Q: A phenylalanine on a target loop lies against several side chains of the starting nanobody. What are the two proteins?

A: The target is a thioredoxin family protein from Thiotrichales, possibly a single domain of it. All structures and outcomes here come from computation, not experiment.

Q: Then I'll start from these sequences.

Target: MVAYENTLIVYYRRGCHLCDEVAVHLRQFQSEFNYELEWVDIDEDPELKRRYDVDVPVVKYRDEVIFYHFFDEEQLRLSFTNASS

Starting nanobody: QVQLQESGGGLVQAGGSLRLSCTYSGQTSSIKDLGWFRQAPGKERETVATIRAKNDKTQYADAVKGRFTISRDNAKDTVYLEMNSLKPEDTAVYYCASAGDLSGERLFDNWGQGTQVTVSS

Predicted structure:
């Protein structure tokens, strides 16, 4: 099992309301899907800031964006129910 | 690709109101989100309000919550920003943008040219 297979990478900014809301929902579902959360502050990396400054939060799983901006329960479930086989 | 065109900007006194419009065209079935963004001189571009096409779920920056309303008219392929109780700090170029499927380097990857809003004290 590769360590990042069970890790969601969340690109965020401090003071971002959408980021805070997505964080709450991702923590609520954590026990259901057993993923880890890795938080990446885009303002600490100029390239990430340029790429995602208006898109945050951006949630990646297995190096693919699974949803962004708004929490998306449907897409989260699809990523873990279809990927397990 | 999606084309976006803003209108409705202008000069208004503090406490006043403006309604911005953004007409979108092209591959409009690919639009997942629409939004209004703004950039004041010397500042970074920031989110003002966004709306999800599939269910009209909205999000607002704290600074505009309760004063601004984003909405859509699907019959006219238009997204609006109704701005009330305007303050001098709302002065900026306002941009309309769309986000489609998870392609490209940016997720909000289609942008209008912007419309100037100036709020005098």
């Amino acid at each position: 099992m590769v360590a990042y297979e069970n890790t969601l990478i969340v690109y965020y900014r401090r003071g971002c309301h959408l980021c805070d809301e997505v964080a709450v929902h991702l923590r609520q579902f954590q026990s259901e899907f057993n993923y880890e959360l890795e938080w990446v502050d885009i303002d600490e990396d100029p390239e990430l800031k340029r790429r995602y400054d208006v898109d945050v939060p951006v949630v990646k799983y297995r190096d693919e964006v699974i949803f962004y901006h708004f929490f998306d329960e449907e897409q989260l479930r699809l990523s873990f129910t279809n990927a397990s086989s | 690709q999606v084309q976006l065109q803003e209108s409705g900007g202008g000069l208004v006194q503090a406490g006043g109101s403006l309604r911005l419009s953004c007409t979108y065209s092209g591959q409009t079935s690919s639009i997942k989100d629409l939004g209004w963004f703004r950039q004041a001189p010397g500042k970074e571009r920031e989110t003002v309000a966004t709306i999800r096409a599939k269910n009209d779920k909205t999000q607002y920056a704290d600074a505009v919550k309760g004063r601004f309303t984003i909405s859509r008219d699907n019959a006219k392929d238009t997204v609006y920003l109704e701005m009330n109780s305007l303050k001098p700090e709302d002065t900026a170029v306002y941009y309309c943008a769309s986000a489609g499927d998870l392609s490209g380097e940016r997720l909000f990857d289609n942008w209008g040219q912007g419309t100037q809003v100036t709020v005098s004290s």

A: Numbering is sequential along each chain, with no antibody scheme. That phenylalanine is the target's Phe70. Mutated residues are always the binder's, and their contacts are the target's. Each variant is compared with its parent, the best design up to then.

Q: Thr50 in CDR2 hydrogen-bonds to His69 and rests against Phe70, while Glu105 in CDR3 only grazes Arg50, Arg51 and Tyr52. Is Thr50 to Glu with Glu105 to Ser predicted to strengthen binding?

A: No, it probably weakens it. No reliable complex emerges. A charged glutamate may fit poorly beside those rings, though either mutation could be responsible.

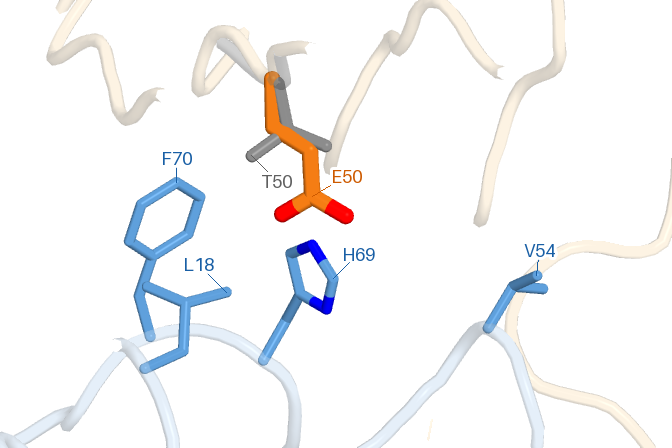
Thr50 to Glu, overlaid on the parent's pose near target His69 and Phe70, with the old side chain gray, the new one orange and target residues blue. These views use one predicted model apiece and draw its polar contacts as dashes; the discussion ignores those that don't recur across predictions.

Q: Arg106 in CDR3 forms a salt bridge with Asp53 and a hydrogen bond to Arg50's backbone. Is predicted binding preserved, improved or reduced following Arg106 to Phe?

A: Greatly reduced, the prediction says, with no dependable binding arrangement. Phenylalanine has neither the charge nor the hydrogen-bond donors that this polar patch seems to need.

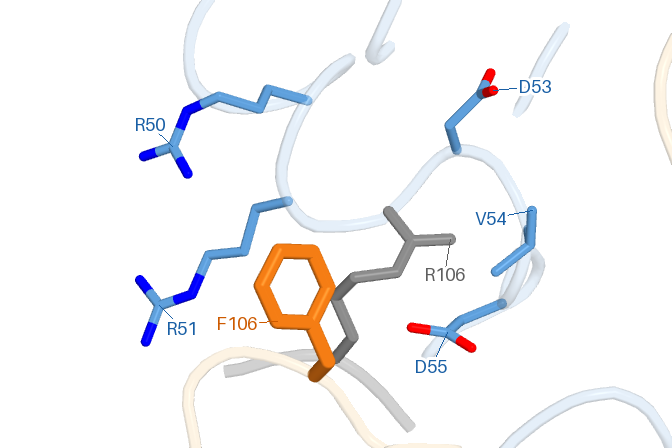
Arg106 to Phe, with target Arg50, Arg51 and Asp53.

Q: In CDR3, Leu102 lies against Val65, Ile66 and Tyr68. Leu107 touches Asp55, Val58 and Tyr68, and its backbone hydrogen-bonds to Asp55. What is your best estimate for Leu102 to Arg with Leu107 to Tyr?

A: It strengthens binding greatly, by this estimate, and becomes the parent. Arg102 only brushes Tyr68. Tyr107 keeps the Asp55 and Tyr68 contacts and trades Val58 for His69, while the binder's Asp33 swaps a hydrogen bond with Tyr68 for contact with Phe70. The aromatic ring may suit its aromatic neighbors, but this pair cannot apportion the credit.

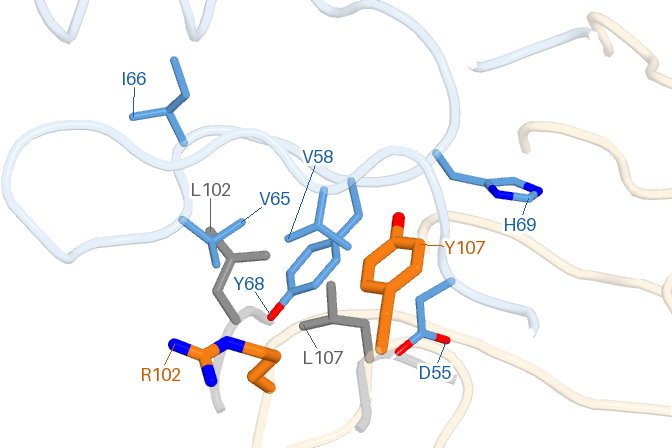
Leu107 to Tyr and Leu102 to Arg, with target Asp55, Val65, Tyr68 and His69.

Q: Arg102 skims Tyr68, and Phe108 in CDR3 sits against Val54 and His69, its backbone bonded to Asp55. Is Arg102 to Phe with Phe108 to Asn predicted to bind more tightly, and so worth synthesizing?

A: No, it is expected to bind far worse. Its placement becomes uncertain. Small, polar asparagine plausibly leaves Val54 poorly covered, though Phe102 may contribute.

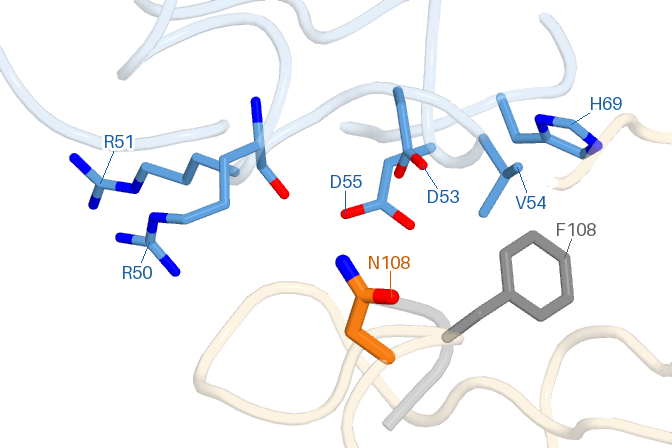
Phe108 to Asn, overlaid on the parent's pose near target Val54, Asp55 and His69.

Q: Tyr107 touches Asp55, Tyr68 and His69. Is Tyr107 to Gln expected to bind less or more avidly than the parent?

A: Much less avidly, as modelled. Glutamine keeps the backbone bond and Tyr68 but misses His69. The binder's Thr50 also loses its hydrogen bond to His69, and its framework loses salt bridges to Arg13 and Asp53. Polarity alone apparently cannot replace the ring.

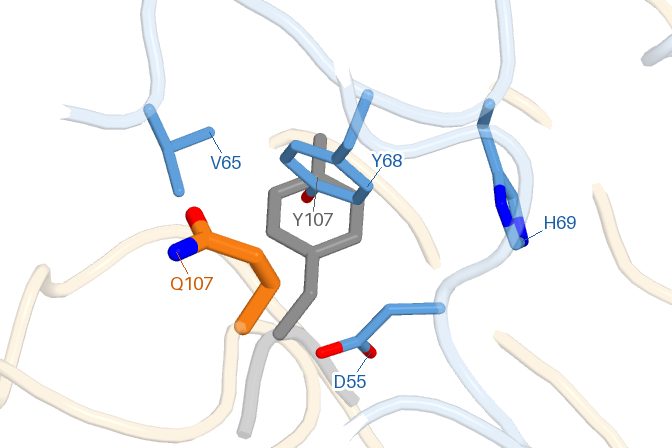
Tyr107 to Gln, with target Asp55, Tyr68 and His69.

Q: Tyr107 also hydrogen-bonds to Asp55 through its backbone. Claim: Tyr107 to Pro is predicted to bind better than the parent. Agree or disagree?

A: Disagree; it is predicted to bind far worse, and no trustworthy complex forms. Proline removes the aromatic ring, lacks a backbone NH and restricts the loop, any of which could matter.

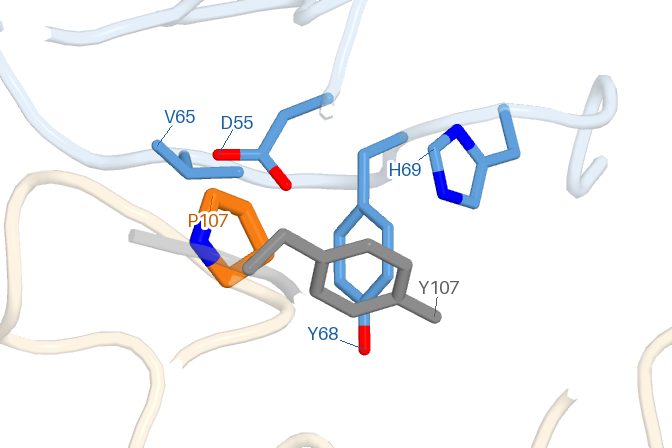
Tyr107 to Pro, with target Asp55, Tyr68 and His69.

Q: Asp33 in CDR1 touches Phe70, and Glu105 sits near the like-charged Glu47. Is Asp33 to Gly with Glu105 to Leu expected to strengthen binding?

A: No, it probably weakens it severely, leaving the docking unsettled. Any relief of charge repulsion seems outweighed. Glycine may loosen CDR1, but the two effects cannot be separated.

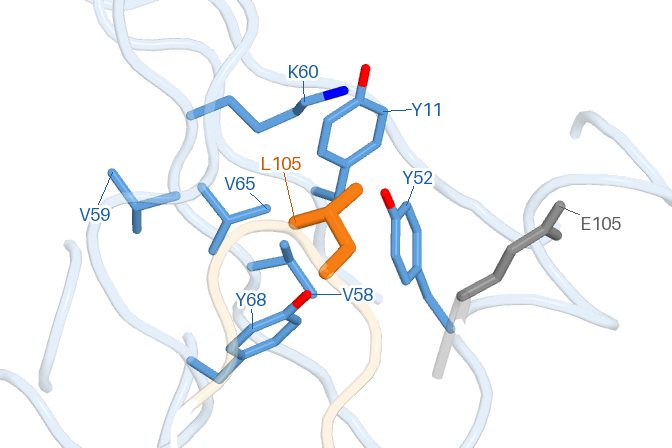
Glu105 to Leu, overlaid on the parent's pose, with target Tyr52, Val58, Val65 and Tyr68.

Q: Arg52 in CDR2 hydrogen-bonds to Tyr68's backbone, pairs with Asp72 and, like Asp33, touches Phe70. Is modelled binding preserved, improved or reduced following Asp33 to Gly with Arg52 to Asn?

A: Sharply reduced, in the prediction. Neither new residue holds a consistent contact, and the binder's Thr50 comes off Phe70. Shortening both side chains probably dismantles the surface around that ring.

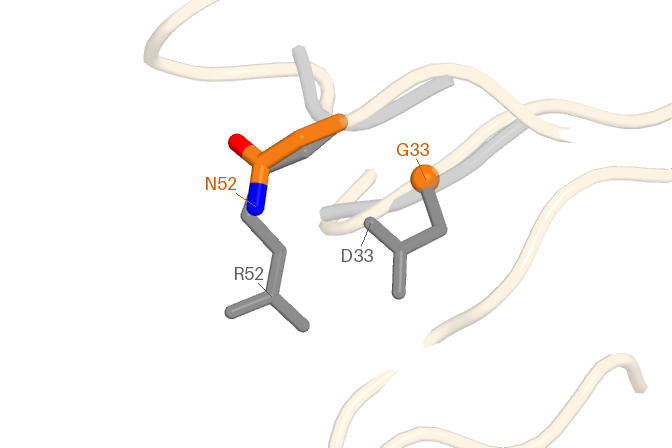
Arg52 to Asn and Asp33 to Gly, with the parent overlaid on the new pose and no target residue near enough to draw.

Q: Thr50 hydrogen-bonds to His69 and touches Phe70, and Phe108 covers Val54 and His69. Would you estimate that Thr50 to Val with Phe108 to Trp strengthens, weakens or preserves binding?

A: Weakens it greatly, by this estimate. Trp108 adds a hydrogen bond to Val54's backbone, but Val50, lacking a hydroxyl, keeps only Phe70. Salt bridges from CDR2 to the target's Asp72 and Glu74 also go. Both mutations may disturb the fit around His69.

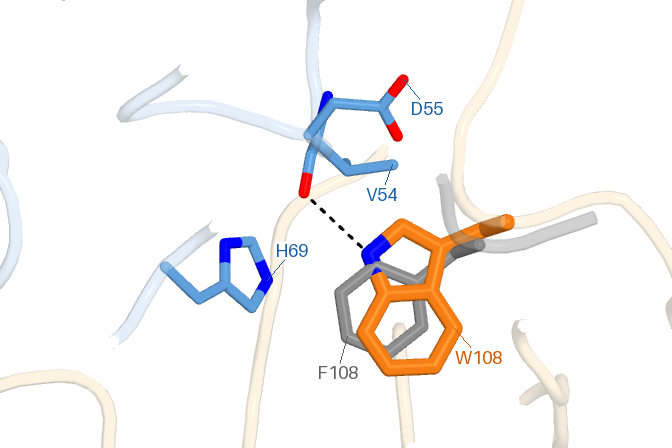
Phe108 to Trp, with target Val54, Asp55 and His69.

Q: Gln59 in CDR2 rests against Leu18 and Phe70. Is Gln59 to Asn worth synthesizing?

A: Yes, likely worth it: predicted binding is plainly better, and this becomes the parent. Asn59 touches the same residues, so local contacts don't explain the gain. Elsewhere, the binder's Glu44 settles against Lys49 and its Glu105 pairs with Arg50. The shorter amide may let the binder seat slightly differently.

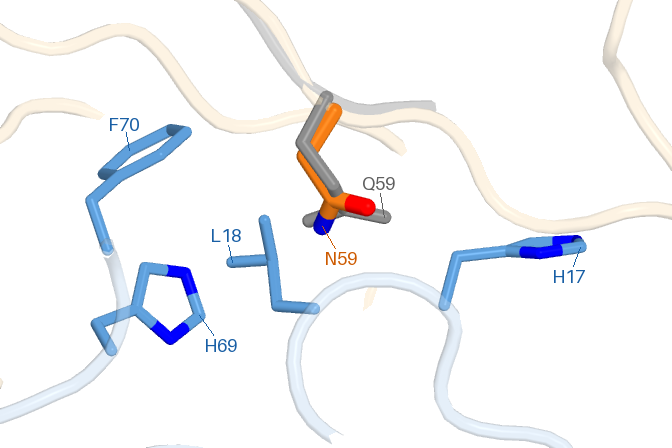
Gln59 to Asn, with target Leu18 and Phe70.

Q: Asn59 touches Leu18 and Phe70, and Thr50 touches His69 and Phe70. Is Thr50 to Met with Asn59 to Tyr expected to bind less or more avidly?

A: Far less avidly, by prediction. Tyr59 keeps its neighbors, but Met50 loses Phe70 and the hydrogen bond to His69. The binder's Asp33 also leaves Phe70, and its Phe108 leaves Val54. The combined bulk may push the surfaces apart.

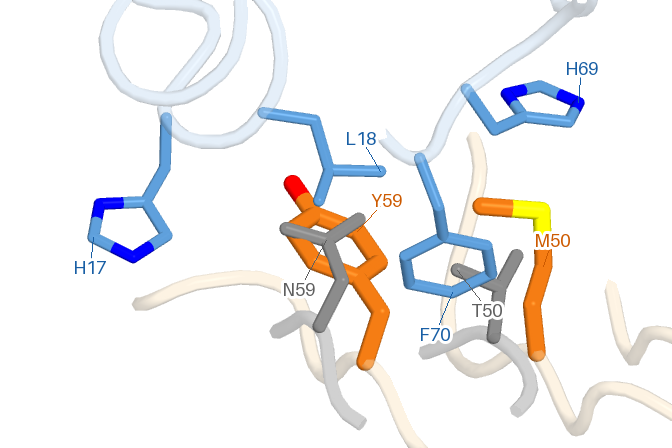
Asn59 to Tyr and Thr50 to Met, with target Leu18, His69 and Phe70.

Q: Arg52 engages Tyr68, Phe70 and Asp72, while Arg106 bonds to Asp53 and the backbones of Arg50 and Arg51. Claim: Arg52 to Lys with Arg106 to Trp is predicted to bind better. Agree or disagree?

A: Disagree; it is expected to bind far worse, with no credible placement. Lysine keeps the charge but not arginine's flat, multiply bonding tip, and tryptophan cannot form a salt bridge. Either loss might suffice.

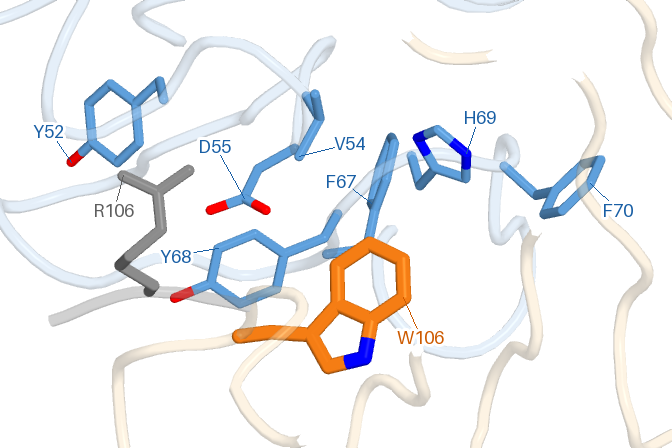
Arg106 to Trp, overlaid on the parent's pose, with target Val54, Asp55, Tyr68 and His69.

Q: Phe108 lies against Val54 and His69, with a backbone bond to Asp55. Is Phe108 to Trp alone predicted to strengthen binding?

A: No, it probably weakens it. Tryptophan again hydrogen-bonds to Val54's backbone, but this time the backbone bond to Asp55 is lost. Both variants carrying it fare worse, suggesting the larger ring fits less well despite its added bond.

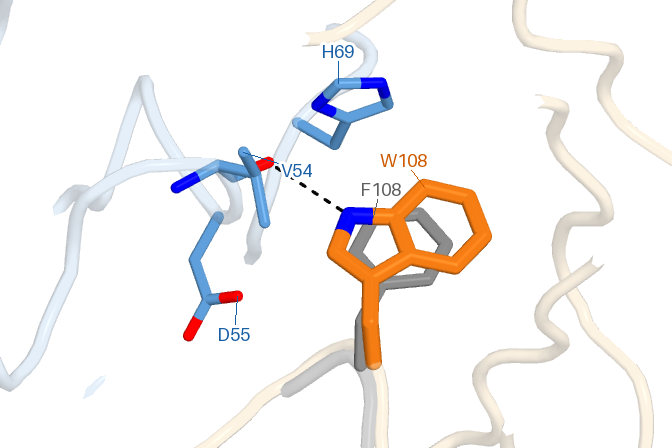
Phe108 to Trp, with target Val54, Asp55 and His69.

Q: Ile51 in CDR2 only brushes Phe70. Is predicted binding preserved, improved or reduced following Ile51 to Val?

A: Roughly preserved, as computed, so the parent stays. Valine is just as peripheral. The binder's Glu105 loses its salt bridge to Arg50, which suggests that pairing counts for little.

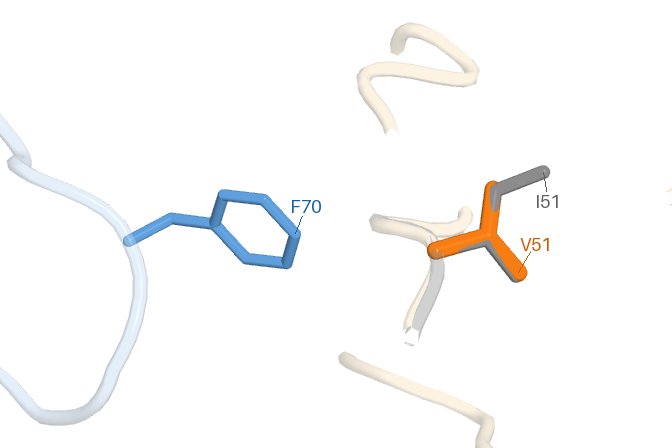
Ile51 to Val, with target Phe70.

Q: Tyr107 spans Asp55, Tyr68 and His69. What is your best estimate for Tyr107 to Phe?

A: It weakens binding greatly, by this estimate. Phenylalanine touches Val65 instead of His69, and the binder's Thr50 and Arg45 lose their bonds to His69 and Asp53. Only the hydroxyl differs, so it probably helps orient the ring, although no hydrogen bond from it is evident.

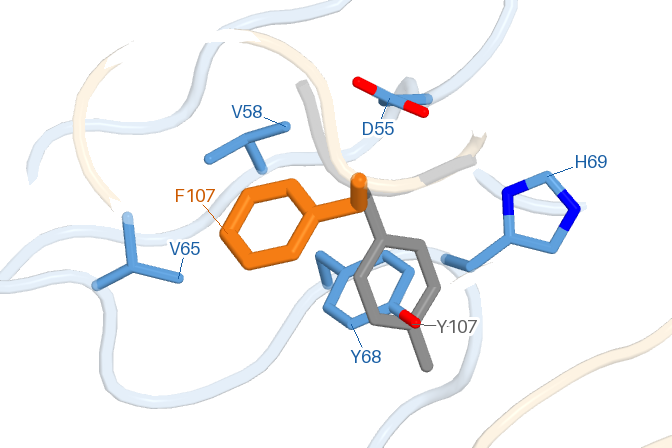
Tyr107 to Phe, with target Asp55, Val65, Tyr68 and His69.

Q: Tyr107 reaches His69, which the starting leucine did not. Is Tyr107 back to Leu worth synthesizing?

A: No, it is predicted to bind far worse. Leucine keeps Asp55 and Tyr68 but contacts Val58 and Val65 instead of His69. Arg102 is still present, so tyrosine matters in its own right. As with glutamine and phenylalanine, the binder's Asp33 bonds to Tyr68 again, hinting that tyrosine sets a different overall fit.

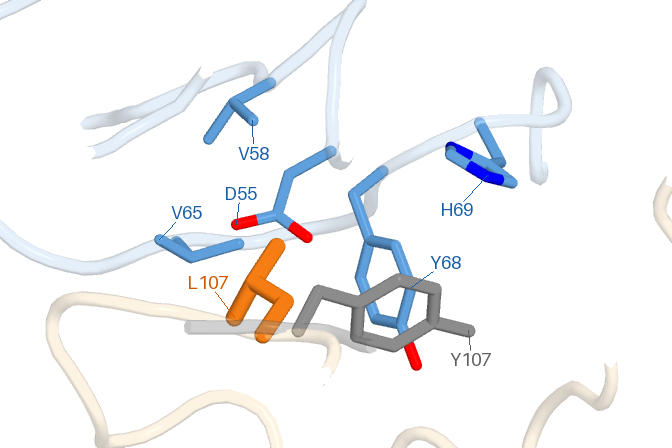
Tyr107 to Leu, with target Asp55, Val58, Val65, Tyr68 and His69.

Q: Asp33 and Arg52 both touch Phe70, and Arg52 also bonds to Asp72 and Tyr68's backbone. Is Asp33 to Asn with Arg52 to Leu expected to bind less or more avidly?

A: Much less avidly, the prediction says, with no convincing complex. Leucine can make neither of arginine's polar bonds, a plausible cause, though Asn33 may share the blame.

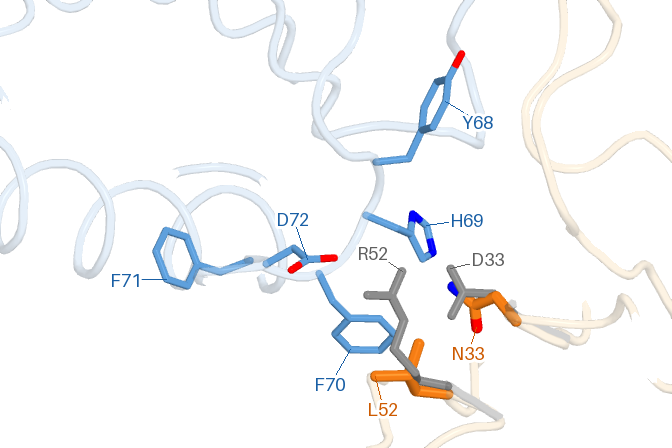
Arg52 to Leu and Asp33 to Asn, with target Tyr68, Phe70 and Asp72.

Q: Which design comes out best?

A: The one carrying Gln59 to Asn, Leu102 to Arg and Leu107 to Tyr. It has a confidently modelled interface and is predicted to bind far better than the start.

Final nanobody: QVQLQESGGGLVQAGGSLRLSCTYSGQTSSIKDLGWFRQAPGKERETVATIRAKNDKTNYADAVKGRFTISRDNAKDTVYLEMNSLKPEDTAVYYCASAGDRSGERYFDNWGQGTQVTVSS

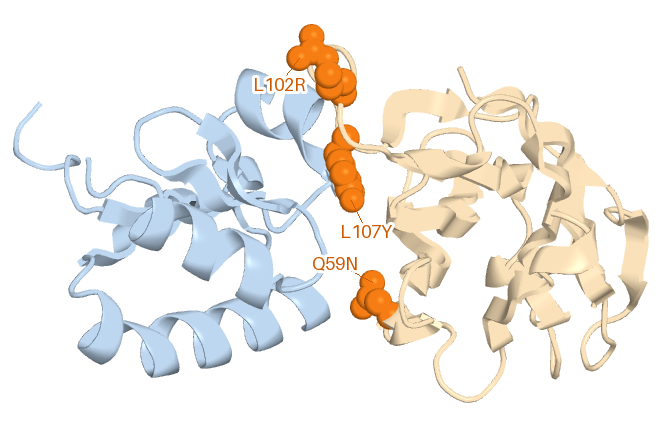
The final complex, with the target pale blue, the binder pale orange and side chains that differ from the start as orange spheres.

Q: What does this target want from a binder?

A: The predictions favor close coverage of the target's Tyr68, His69, Phe70 and Val54, bordered by salt bridges. In CDR3, the best evidence supports Tyr107 reaching His69, Phe108 over Val54, backbone bonds from both to Asp55, and Arg106 pairing with Asp53.

Around Phe70, they favor the binder's compact Asn59, hydrogen-bonding Thr50, Asp33, and Arg52 reaching Asp72, though the last three change only in paired mutations. The binder's Ile51 tolerates valine, and the value of its Arg102 is unresolved.

They argue against aromatics in place of Arg106, tryptophan at 108, added bulk at 50 and 59 together, and swapping Tyr107 even for phenylalanine.